The target is a small protein from Solimonas, annotated as containing an antitoxin Xre/MbcA/ParS-like toxin-binding domain. The binder is an antibody Fv, with each chain numbered sequentially.

Target sequence: MTKPTHWNDALAEALNVFEDAQYAARWLETPNVALGGAAPRDLLDTESGWQVVKRALAAVEYGHPL

Starting binder: VH: QVQLQESGPGLVKPSETLSLTCTVSGGSFSPGNRIWGWIRQPPGKGLEWIGSIYASGSTNYNPSLKSRVTISVDTSKNQFSLKMNSMTAADTAVYYCARVLRLDPLLFGGGRSNVFDYWGQGTLVTVSS VL: QSALTQPPSVSGAPGQRVAISCTGSSANIGAGNNVHWYQQLPRTAPKLLIYGNDIRPSGVPDRFSGSQSGTSASLVITGLQPEDEADYFCQSTDSSLNVAVFGTGTKVTVL

Computed backbone of the complex, before any changes:
Amino acid sequence: MTKPTHWNDALAEALNVFEDAQYAARWLETPNVALGGAAPRDLLDTESGWQVVKRALAAVEYGHPL
Amino acid sequence: QVQLQESGPGLVKPSETLSLTCTVSGGSFSPGNRIWGWIRQPPGKGLEWIGSIYASGSTNYNPSLKSRVTISVDTSKNQFSLKMNSMTAADTAVYYCARVLRLDPLLFGGGRSNVFDYWGQGTLVTVSS
Amino acid sequence: QSALTQPPSVSGAPGQRVAISCTGSSANIGAGNNVHWYQQLPRTAPKLLIYGNDIRPSGVPDRFSGSQSGTSASLVITGLQPEDEADYFCQSTDSSLNVAVFGTGTKVTVL
């Protein structure tokens, strides 16, 4: 199991959000409390999991000041 | 690939206000997570962060400069600007605009961190009597 | 708070290894804040070389590497090449004010 079904779609979307390849990959591979402790990549074998990840990336785009 | 370009006058008289603009292209400007910054470098010396601005308009300034600095954003032009009042000879420097990449501690460990991942070419501003 | 301290210069012959130290304090690197490195070629803008202590952005050769330990960080250049002759700056964050702090800079000379 090297890549989930929606990996390429998720990476492309993360690249649009972060505009940095290493940052995008790290975000997809890191357990996230907002996803119940799952890494985004662990949700990417299903369409519904991919939609959850896509919403999480959209939320990141609306970042707040420090 | 994002590109940044500074514009503005290269010569400023003492006590006057510096006004610089940075035009951003090749990447996204409007998303709320975009952060833009100004850094300066006196000739032959090191780098000093001046301040940063979110696309939303929220700002953070170097405390040593805060009383003289205003950074603003114009999303309709993909631009952000620096104004610095009361210029003196000590303010002679190359002024750079840059994009800020904020490192999330949950992803990278450690504390808070801001990275300047793309820089403009820089513009020399000389303060001369 | 003071700038991060770097040696003013280091030199090496082509093919050699050079290391550049970046010494901070408990207020910045020692607070756990990441260290970033910039390369500034003569008469050009700085360019991001390493971020997050050890991450190379796309397009940066793997002969550049970074590390952090305690209150200090190090940039290592292996296989030194003539085009590596530049100024190198480290950067971190002051924990109390969330202010970027830069190193004093190191000139690398290729002999």

The site centres on the target's acidic loop residues E19 and D20 and the helix after them, which presents Q22, Y23, R26 and W27. Target V17, T30, E61 and P65 lie around the edges.

Nothing here is measured in the lab: all structures and binding effects are computational predictions. Each trial adds mutations to the best design so far, called the reference, and is judged against it.

## Trial 1

Applied to the starting binder, heavy-chain S28→D, R99→M and L103→G are predicted to be very detrimental to binding.

No reliable complex emerges, so the old contacts are our only clues. Heavy-chain S28 hydrogen-bonds to target E19, R99 forms a salt bridge with it, and L103 rests against target Y23. The mutations put a negative charge beside that glutamate, take away a positive one and remove the leucine side chain. Any of these could hurt.

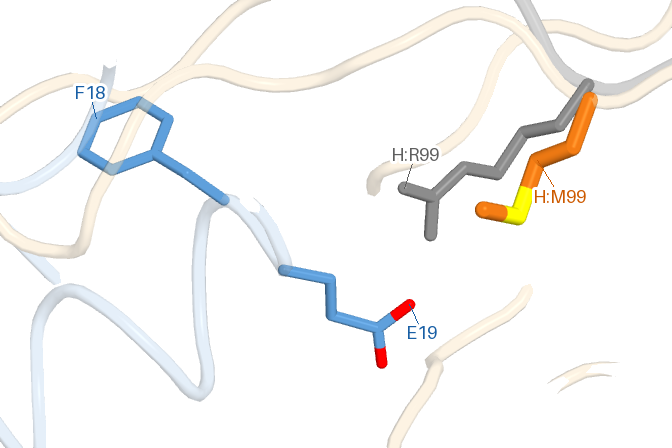
Heavy-chain R99→M overlaid on the reference pose near target F18 and E19, with the old side chain gray, the new one orange and target residues blue. Throughout, dashed lines are the polar contacts of just the one model drawn; a bond that most other predictions lack is treated as absent in the text.

## Trial 2

The binder is changed by heavy-chain Y54→L, D104→T and L107→V. What follows for predicted binding is severe impairment.

The variant has no dependable pose. In the reference, L107 in CDR-H3 nestles among target Y23, R26, W27 and T30, and the shorter valine may not reach them all. But heavy-chain Y54 also leans on target P65, and D104 makes a backbone hydrogen bond with target Y23, so the cause stays open.

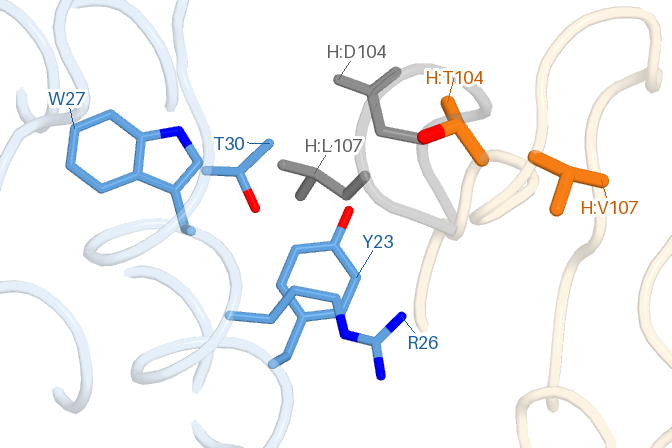
Heavy-chain L107→V and D104→T overlaid on the reference pose, with target Y23, R26, W27 and T30.

## Trial 3

If the binder undergoes heavy-chain G27→S and L103→Y plus light-chain S58→H, its complex is expected to form far less readily.

Its placement becomes uncertain. Of the replaced residues, only L103 has a firm contact, with target Y23. Glycine and tyrosine both appear there in poor variants, which hints that leucine's size suits the space.

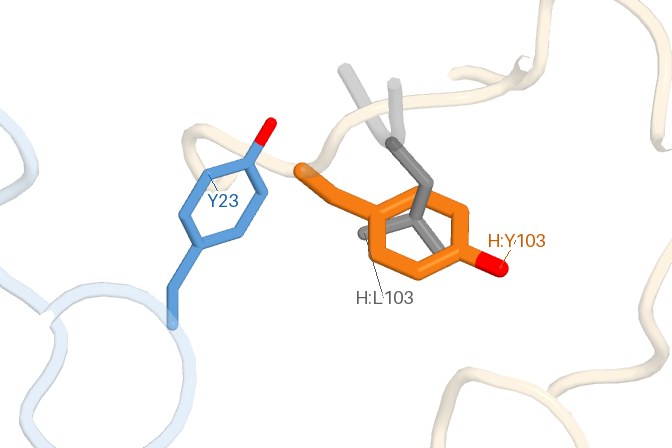
Heavy-chain L103→Y overlaid on the reference pose beside target Y23.

## Trial 4

Heavy-chain R99→Y and L103→F with light-chain N98→T are predicted to be strongly detrimental.

Light-chain N98 has no lasting contact to lose. Tyrosine, though, cannot replace arginine's charge next to target E19, and phenylalanine is bulkier than the leucine against target Y23. Either might explain why no convincing pose appears.

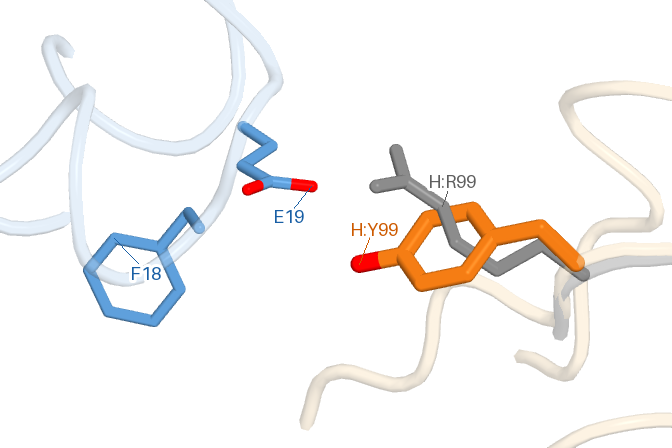
Heavy-chain R99→Y overlaid on the reference pose near target F18 and E19.

## Trial 5

This trial makes heavy-chain N33→R, D104→N and F108→L, plus light-chain Y51→H. The computed result is a major impairment.

The complex cannot be placed with confidence, and every mutated position is in the interface. Heavy-chain N33 hydrogen-bonds to the backbone at target V17 and E61, D104 bonds to target Y23, and F108 covers target Y23 and R26. Light-chain Y51 hydrogen-bonds to target D20 and the Y23 backbone. The smaller leucine and histidine may leave gaps.

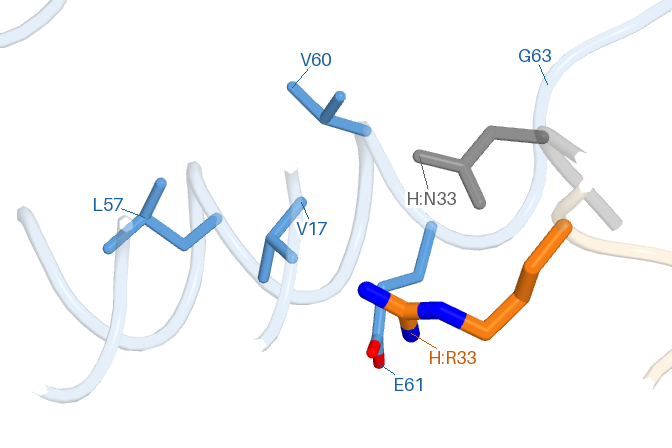
Heavy-chain N33→R overlaid on the reference pose, with target V17, L57, V60, E61 and G63.

## Trial 6

With heavy-chain R99→A and L106→F and light-chain N98→H, the complex is predicted to form much less readily.

No trustworthy pose results. Heavy-chain L106 only grazes target T30, and light-chain N98 holds nothing. That makes R99 the main suspect, since alanine can supply neither its salt bridge to target E19 nor its hydrogen bond to that residue's backbone.

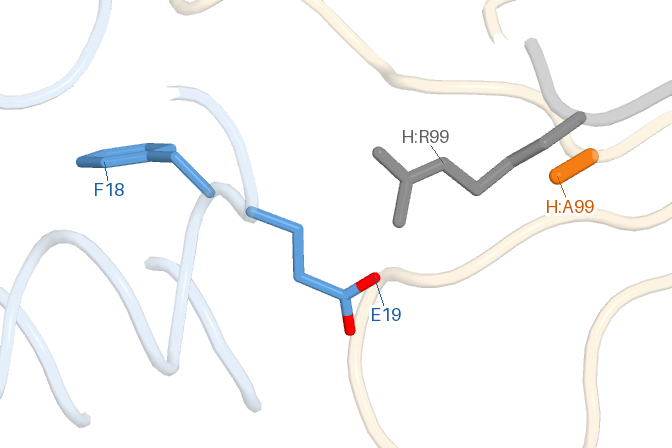
Heavy-chain R99→A near target F18 and E19.

## Trial 7

Applied together, heavy-chain Y54→F, S56→D and L101→F are predicted to be highly detrimental to binding.

Again the binder finds no secure position. Phenylalanine might crowd target Y23 where heavy-chain L101 fits, and the new aspartate adds negative charge against an acidic target. Y54→F keeps the ring that meets target P65. The old contacts offer no firm explanation.

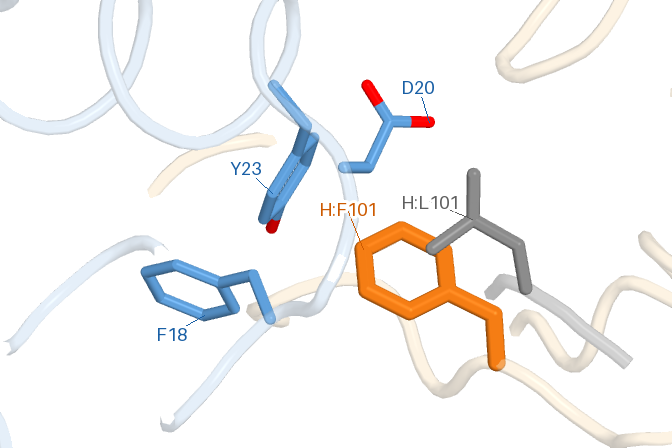
Heavy-chain L101→F near target F18, D20 and Y23.

## Trial 8

The binder is changed by heavy-chain R34→N and Y54→L and light-chain R56→Y. A steep decline in predicted binding follows.

Heavy-chain R34 forms another salt bridge with target E19 and hydrogen-bonds to the target V17 backbone. Asparagine is shorter and neutral, a plausible reason the pose becomes unreliable. The ring against target P65 goes too, while light-chain R56 only brushes target Q22.

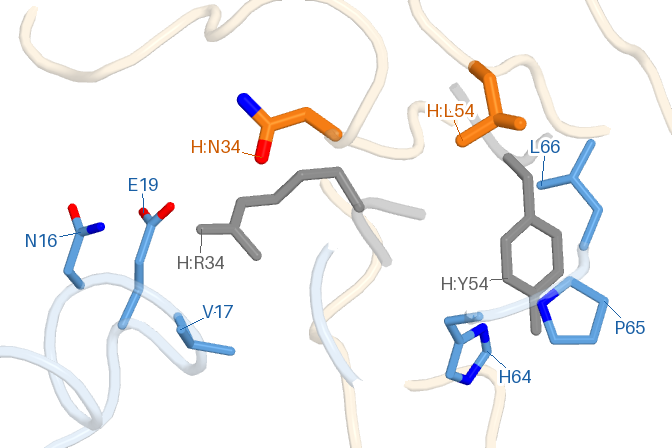
Heavy-chain R34→N and Y54→L, with target N16, V17, E19, H64, P65 and L66.

## Trial 9

If the binder undergoes heavy-chain S28→V, P31→R, N33→H and R112→V, its complex is expected to form more readily. This variant becomes the reference.

In CDR-H1, P31 hardly reaches target E61. The arginine replacing it forms salt bridges with target E19 and E61, hydrogen-bonds to N16 and lies against V17. A long, positive side chain suits this spot between glutamates and is the likeliest source of the gain, though it is not tested alone.

Heavy-chain H33 keeps the hydrogen bond to the target V17 backbone and packs against that residue, but gives up E61. V28 retains only its backbone bond to target E19, and position 112 stays out of contact. Elsewhere, heavy-chain R34 loses its bond to target V17 and its packing on E19, and L107 its packing on target R26.

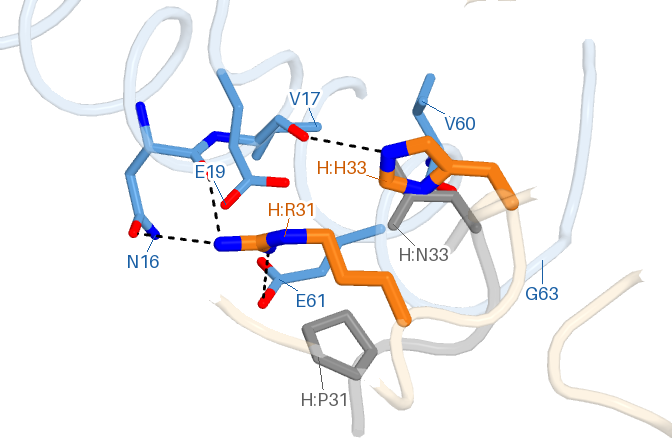
Heavy-chain N33→H and P31→R, with target N16, V17, E19, V60, E61 and G63.

## Trial 10

Applied to the new reference, heavy-chain R31→V, L107→Q and F108→W with light-chain I55→T are predicted to be very detrimental.

There is no credible pose to inspect. Valine cannot make the salt bridges to target E19 and E61. Glutamine and threonine put polar groups where nonpolar side chains meet the target's Y23/W27 patch and Q22, respectively, and tryptophan needs more room beside target R26. The effects cannot be separated.

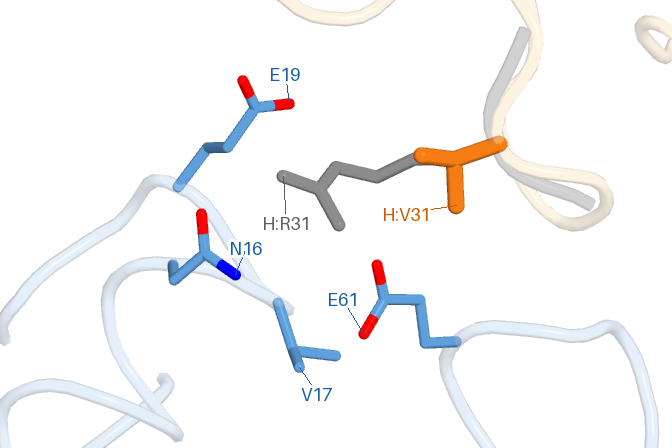
Heavy-chain R31→V overlaid on the reference pose, with target N16, V17, E19 and E61.

## Trial 11

The binder is changed by heavy-chain V100→I, G111→D and N114→D. What follows for predicted binding is enhancement, and the variant takes over as the reference.

None of these CDR-H3 positions touches the target steadily, before or after, so contacts do not explain the gain. The mutations might help hold the long loop in a useful shape, but that is conjecture.

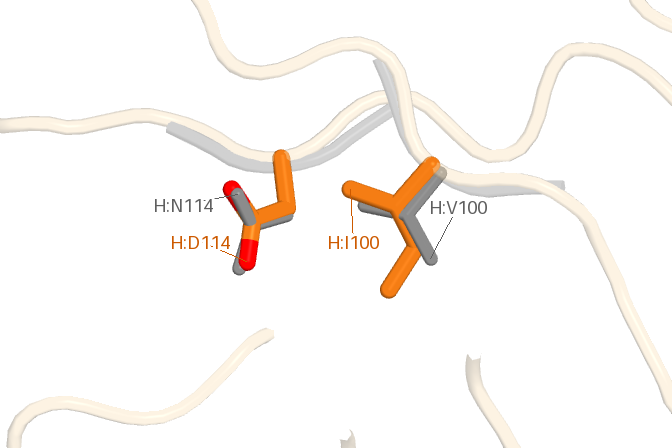
Heavy-chain V100→I and N114→D, with no target residue close enough to draw.

## Trial 12

With heavy-chain S56→T, L107→F and F108→W plus light-chain Y51→N, the complex is expected to form far less readily.

The pose is poorly defined. Heavy-chain L107 and F108 sit together over target Y23 and R26, and enlarging both may overfill the space. Asparagine probably lacks the reach of light-chain Y51 toward target D20. Heavy-chain S56 has no stable contact.

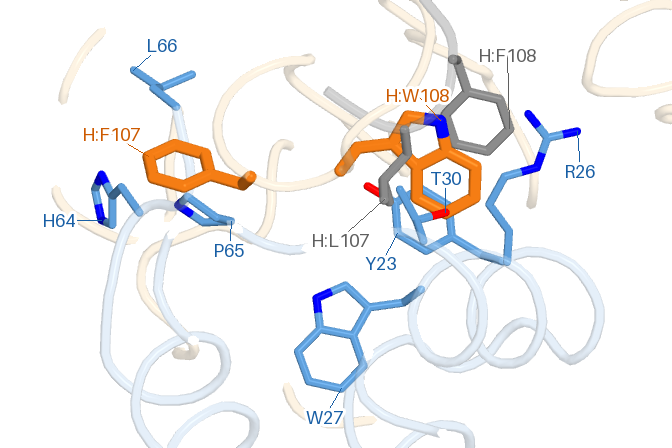
Heavy-chain L107→F and F108→W overlaid on the reference pose, with target Y23, R26, W27, T30, H64, P65 and L66.

## Trial 13

Heavy-chain R31→Y with light-chain Y51→F and S58→R is predicted to be sharply detrimental to binding.

Tyrosine is large but uncharged, so it cannot bridge target E19 and E61 as R31 does. Phenylalanine keeps the light-chain Y51 ring but lacks the hydroxyl for bonding to target D20. Either loss could account for the uncertain pose. Light-chain S58 only skims target A21 and Q22.

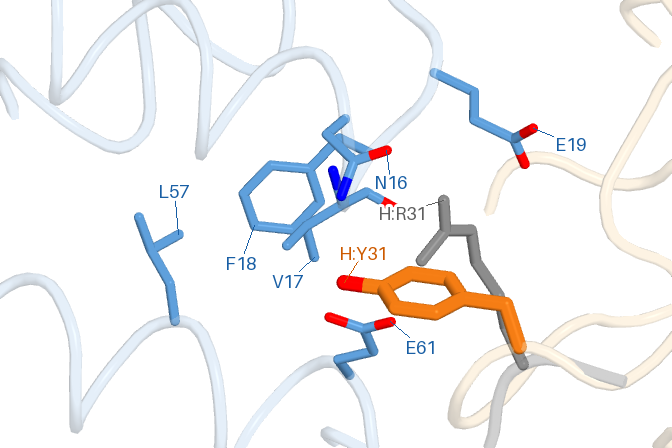
Heavy-chain R31→Y overlaid on the reference pose, with target N16, V17, F18, E19, L57 and E61.

## Trial 14

This trial makes heavy-chain G32→A, Y54→S and L101→I. Predicted binding is impaired, and the reference stands.

Where glycine scarcely meets target E61, alanine makes a backbone hydrogen bond with it and touches target Y62. Isoleucine keeps the leucine's packing against target D20 and Y23, and position 54 is out of contact both before and after. Even a like-charge approach between heavy-chain D117 and target D20 disappears. These seemingly helpful changes leave the decline unexplained.

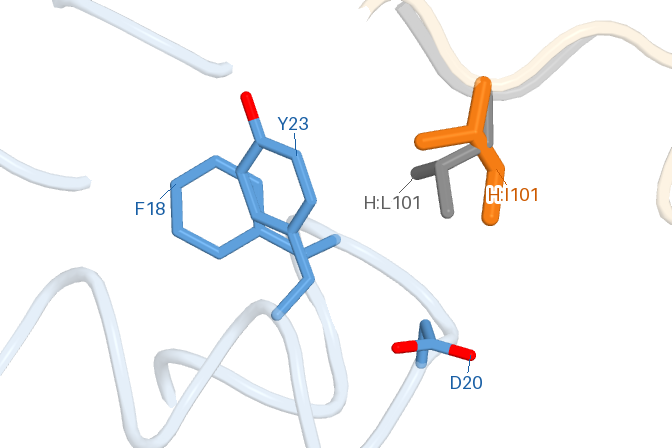
Heavy-chain L101→I near target F18, D20 and Y23.

## Trial 15

If the binder undergoes heavy-chain G32→Y, Y54→E and R99→S plus light-chain S58→D, its complex is predicted to form much less readily.

The binder shifts. Heavy-chain Y32 gains a backbone bond to target E61 and packs against Y62 and G63, light-chain D58 hydrogen-bonds to target Q22, and heavy-chain D117 no longer sits close to target D20. Position 54 remains out of contact. But heavy-chain S99 lets go of target E19, and R31 loses its salt bridge there too. Gains at the rim apparently cannot make up for a weakened hold on that glutamate.

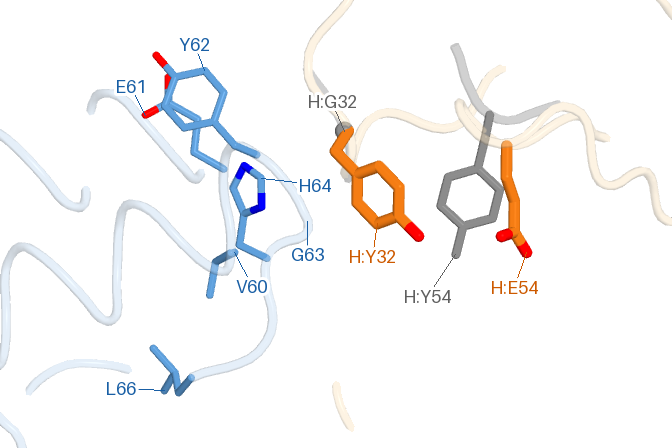
Heavy-chain G32→Y and Y54→E, with target V60, E61, Y62, G63, H64 and L66.

## Trial 16

Applied to the reference, heavy-chain V28→M, R99→F and L101→I are predicted to be severely detrimental.

No dependable complex is found. Heavy-chain V28 binds target E19 through its backbone, which methionine could also do, and L101→I preserves its packing in trial 14. Suspicion falls on R99→F, which puts a nonpolar ring beside the charge of target E19.

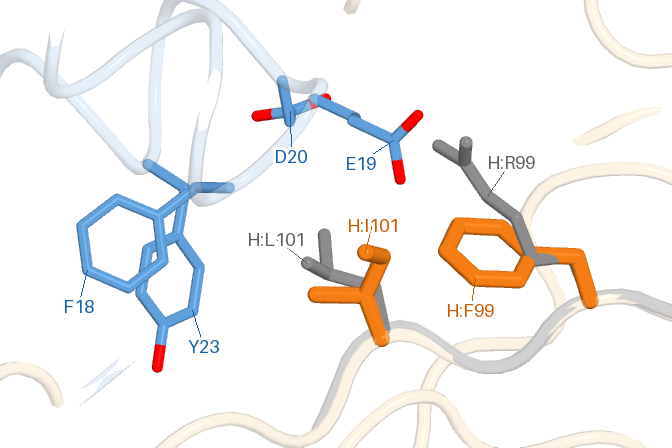
Heavy-chain L101→I and R99→F overlaid on the reference pose, with target F18, E19, D20 and Y23.

## Trial 17

The binder is changed by heavy-chain Y54→S, F108→T and G110→S. The computed outcome is a large impairment.

Only F108 is a steady contact in the reference, and a small, polar threonine is unlikely to cover target Y23 and R26 as its ring does. That may be why the pose is unresolved, although replacing G110 could also restrict the loop.

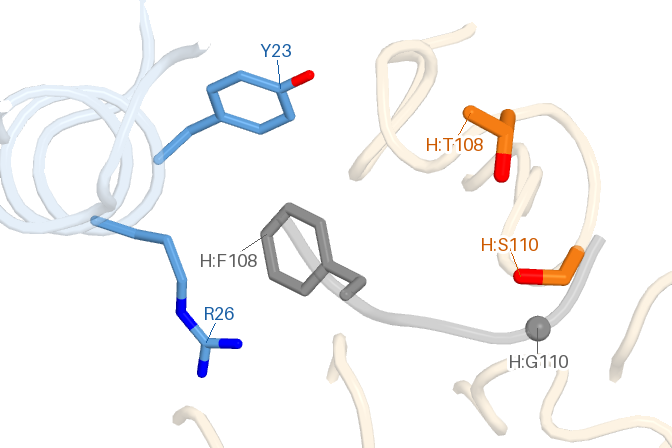
Heavy-chain F108→T and G110→S overlaid on the reference pose near target Y23 and R26.

## What the target wants

The best design comes from trial 11 and carries heavy-chain S28→V, P31→R, N33→H, V100→I, G111→D, R112→V and N114→D. It is predicted to bind far better than the starting binder, with moderate confidence in the modelled interface.

Final binder: VH: QVQLQESGPGLVKPSETLSLTCTVSGGVFSRGHRIWGWIRQPPGKGLEWIGSIYASGSTNYNPSLKSRVTISVDTSKNQFSLKMNSMTAADTAVYYCARILRLDPLLFGGDVSDVFDYWGQGTLVTVSS VL: QSALTQPPSVSGAPGQRVAISCTGSSANIGAGNNVHWYQQLPRTAPKLLIYGNDIRPSGVPDRFSGSQSGTSASLVITGLQPEDEADYFCQSTDSSLNVAVFGTGTKVTVL

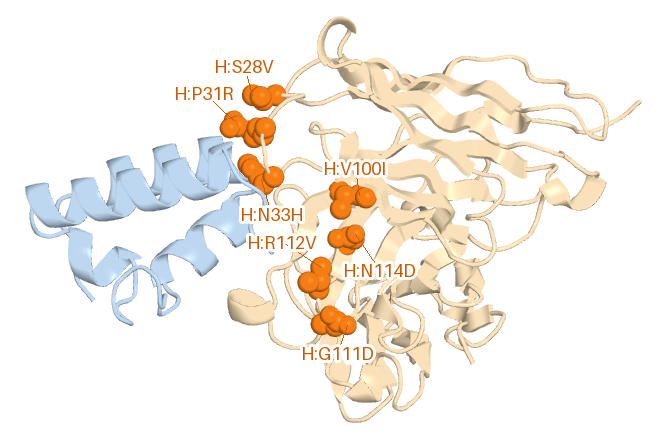
The whole final complex, with the target pale blue, the binder pale orange and side chains that differ from the start as orange spheres.

Because mutations always come in groups, the lessons for individual positions are inferences. The predictions favor positive charge around target E19, supplied by heavy-chain R31, R34 and R99, with R31 also reaching target E61. Heavy-chain H33 supports this cluster at target V17.

Around target Y23, they favor closely fitted nonpolar side chains: leucines at heavy-chain 101, 103 and 107, and phenylalanine at 108. L107 extends that cover to target R26, W27 and T30. Light-chain Y51 offers both a ring and a hydroxyl to target D20, while I55 rests against target Q22.

The predictions argue against neutralizing those arginines, resizing the nonpolar side chains or making them polar, and replacing light-chain Y51. They also disfavor trading the hold on target E19 for extra contacts at the rim.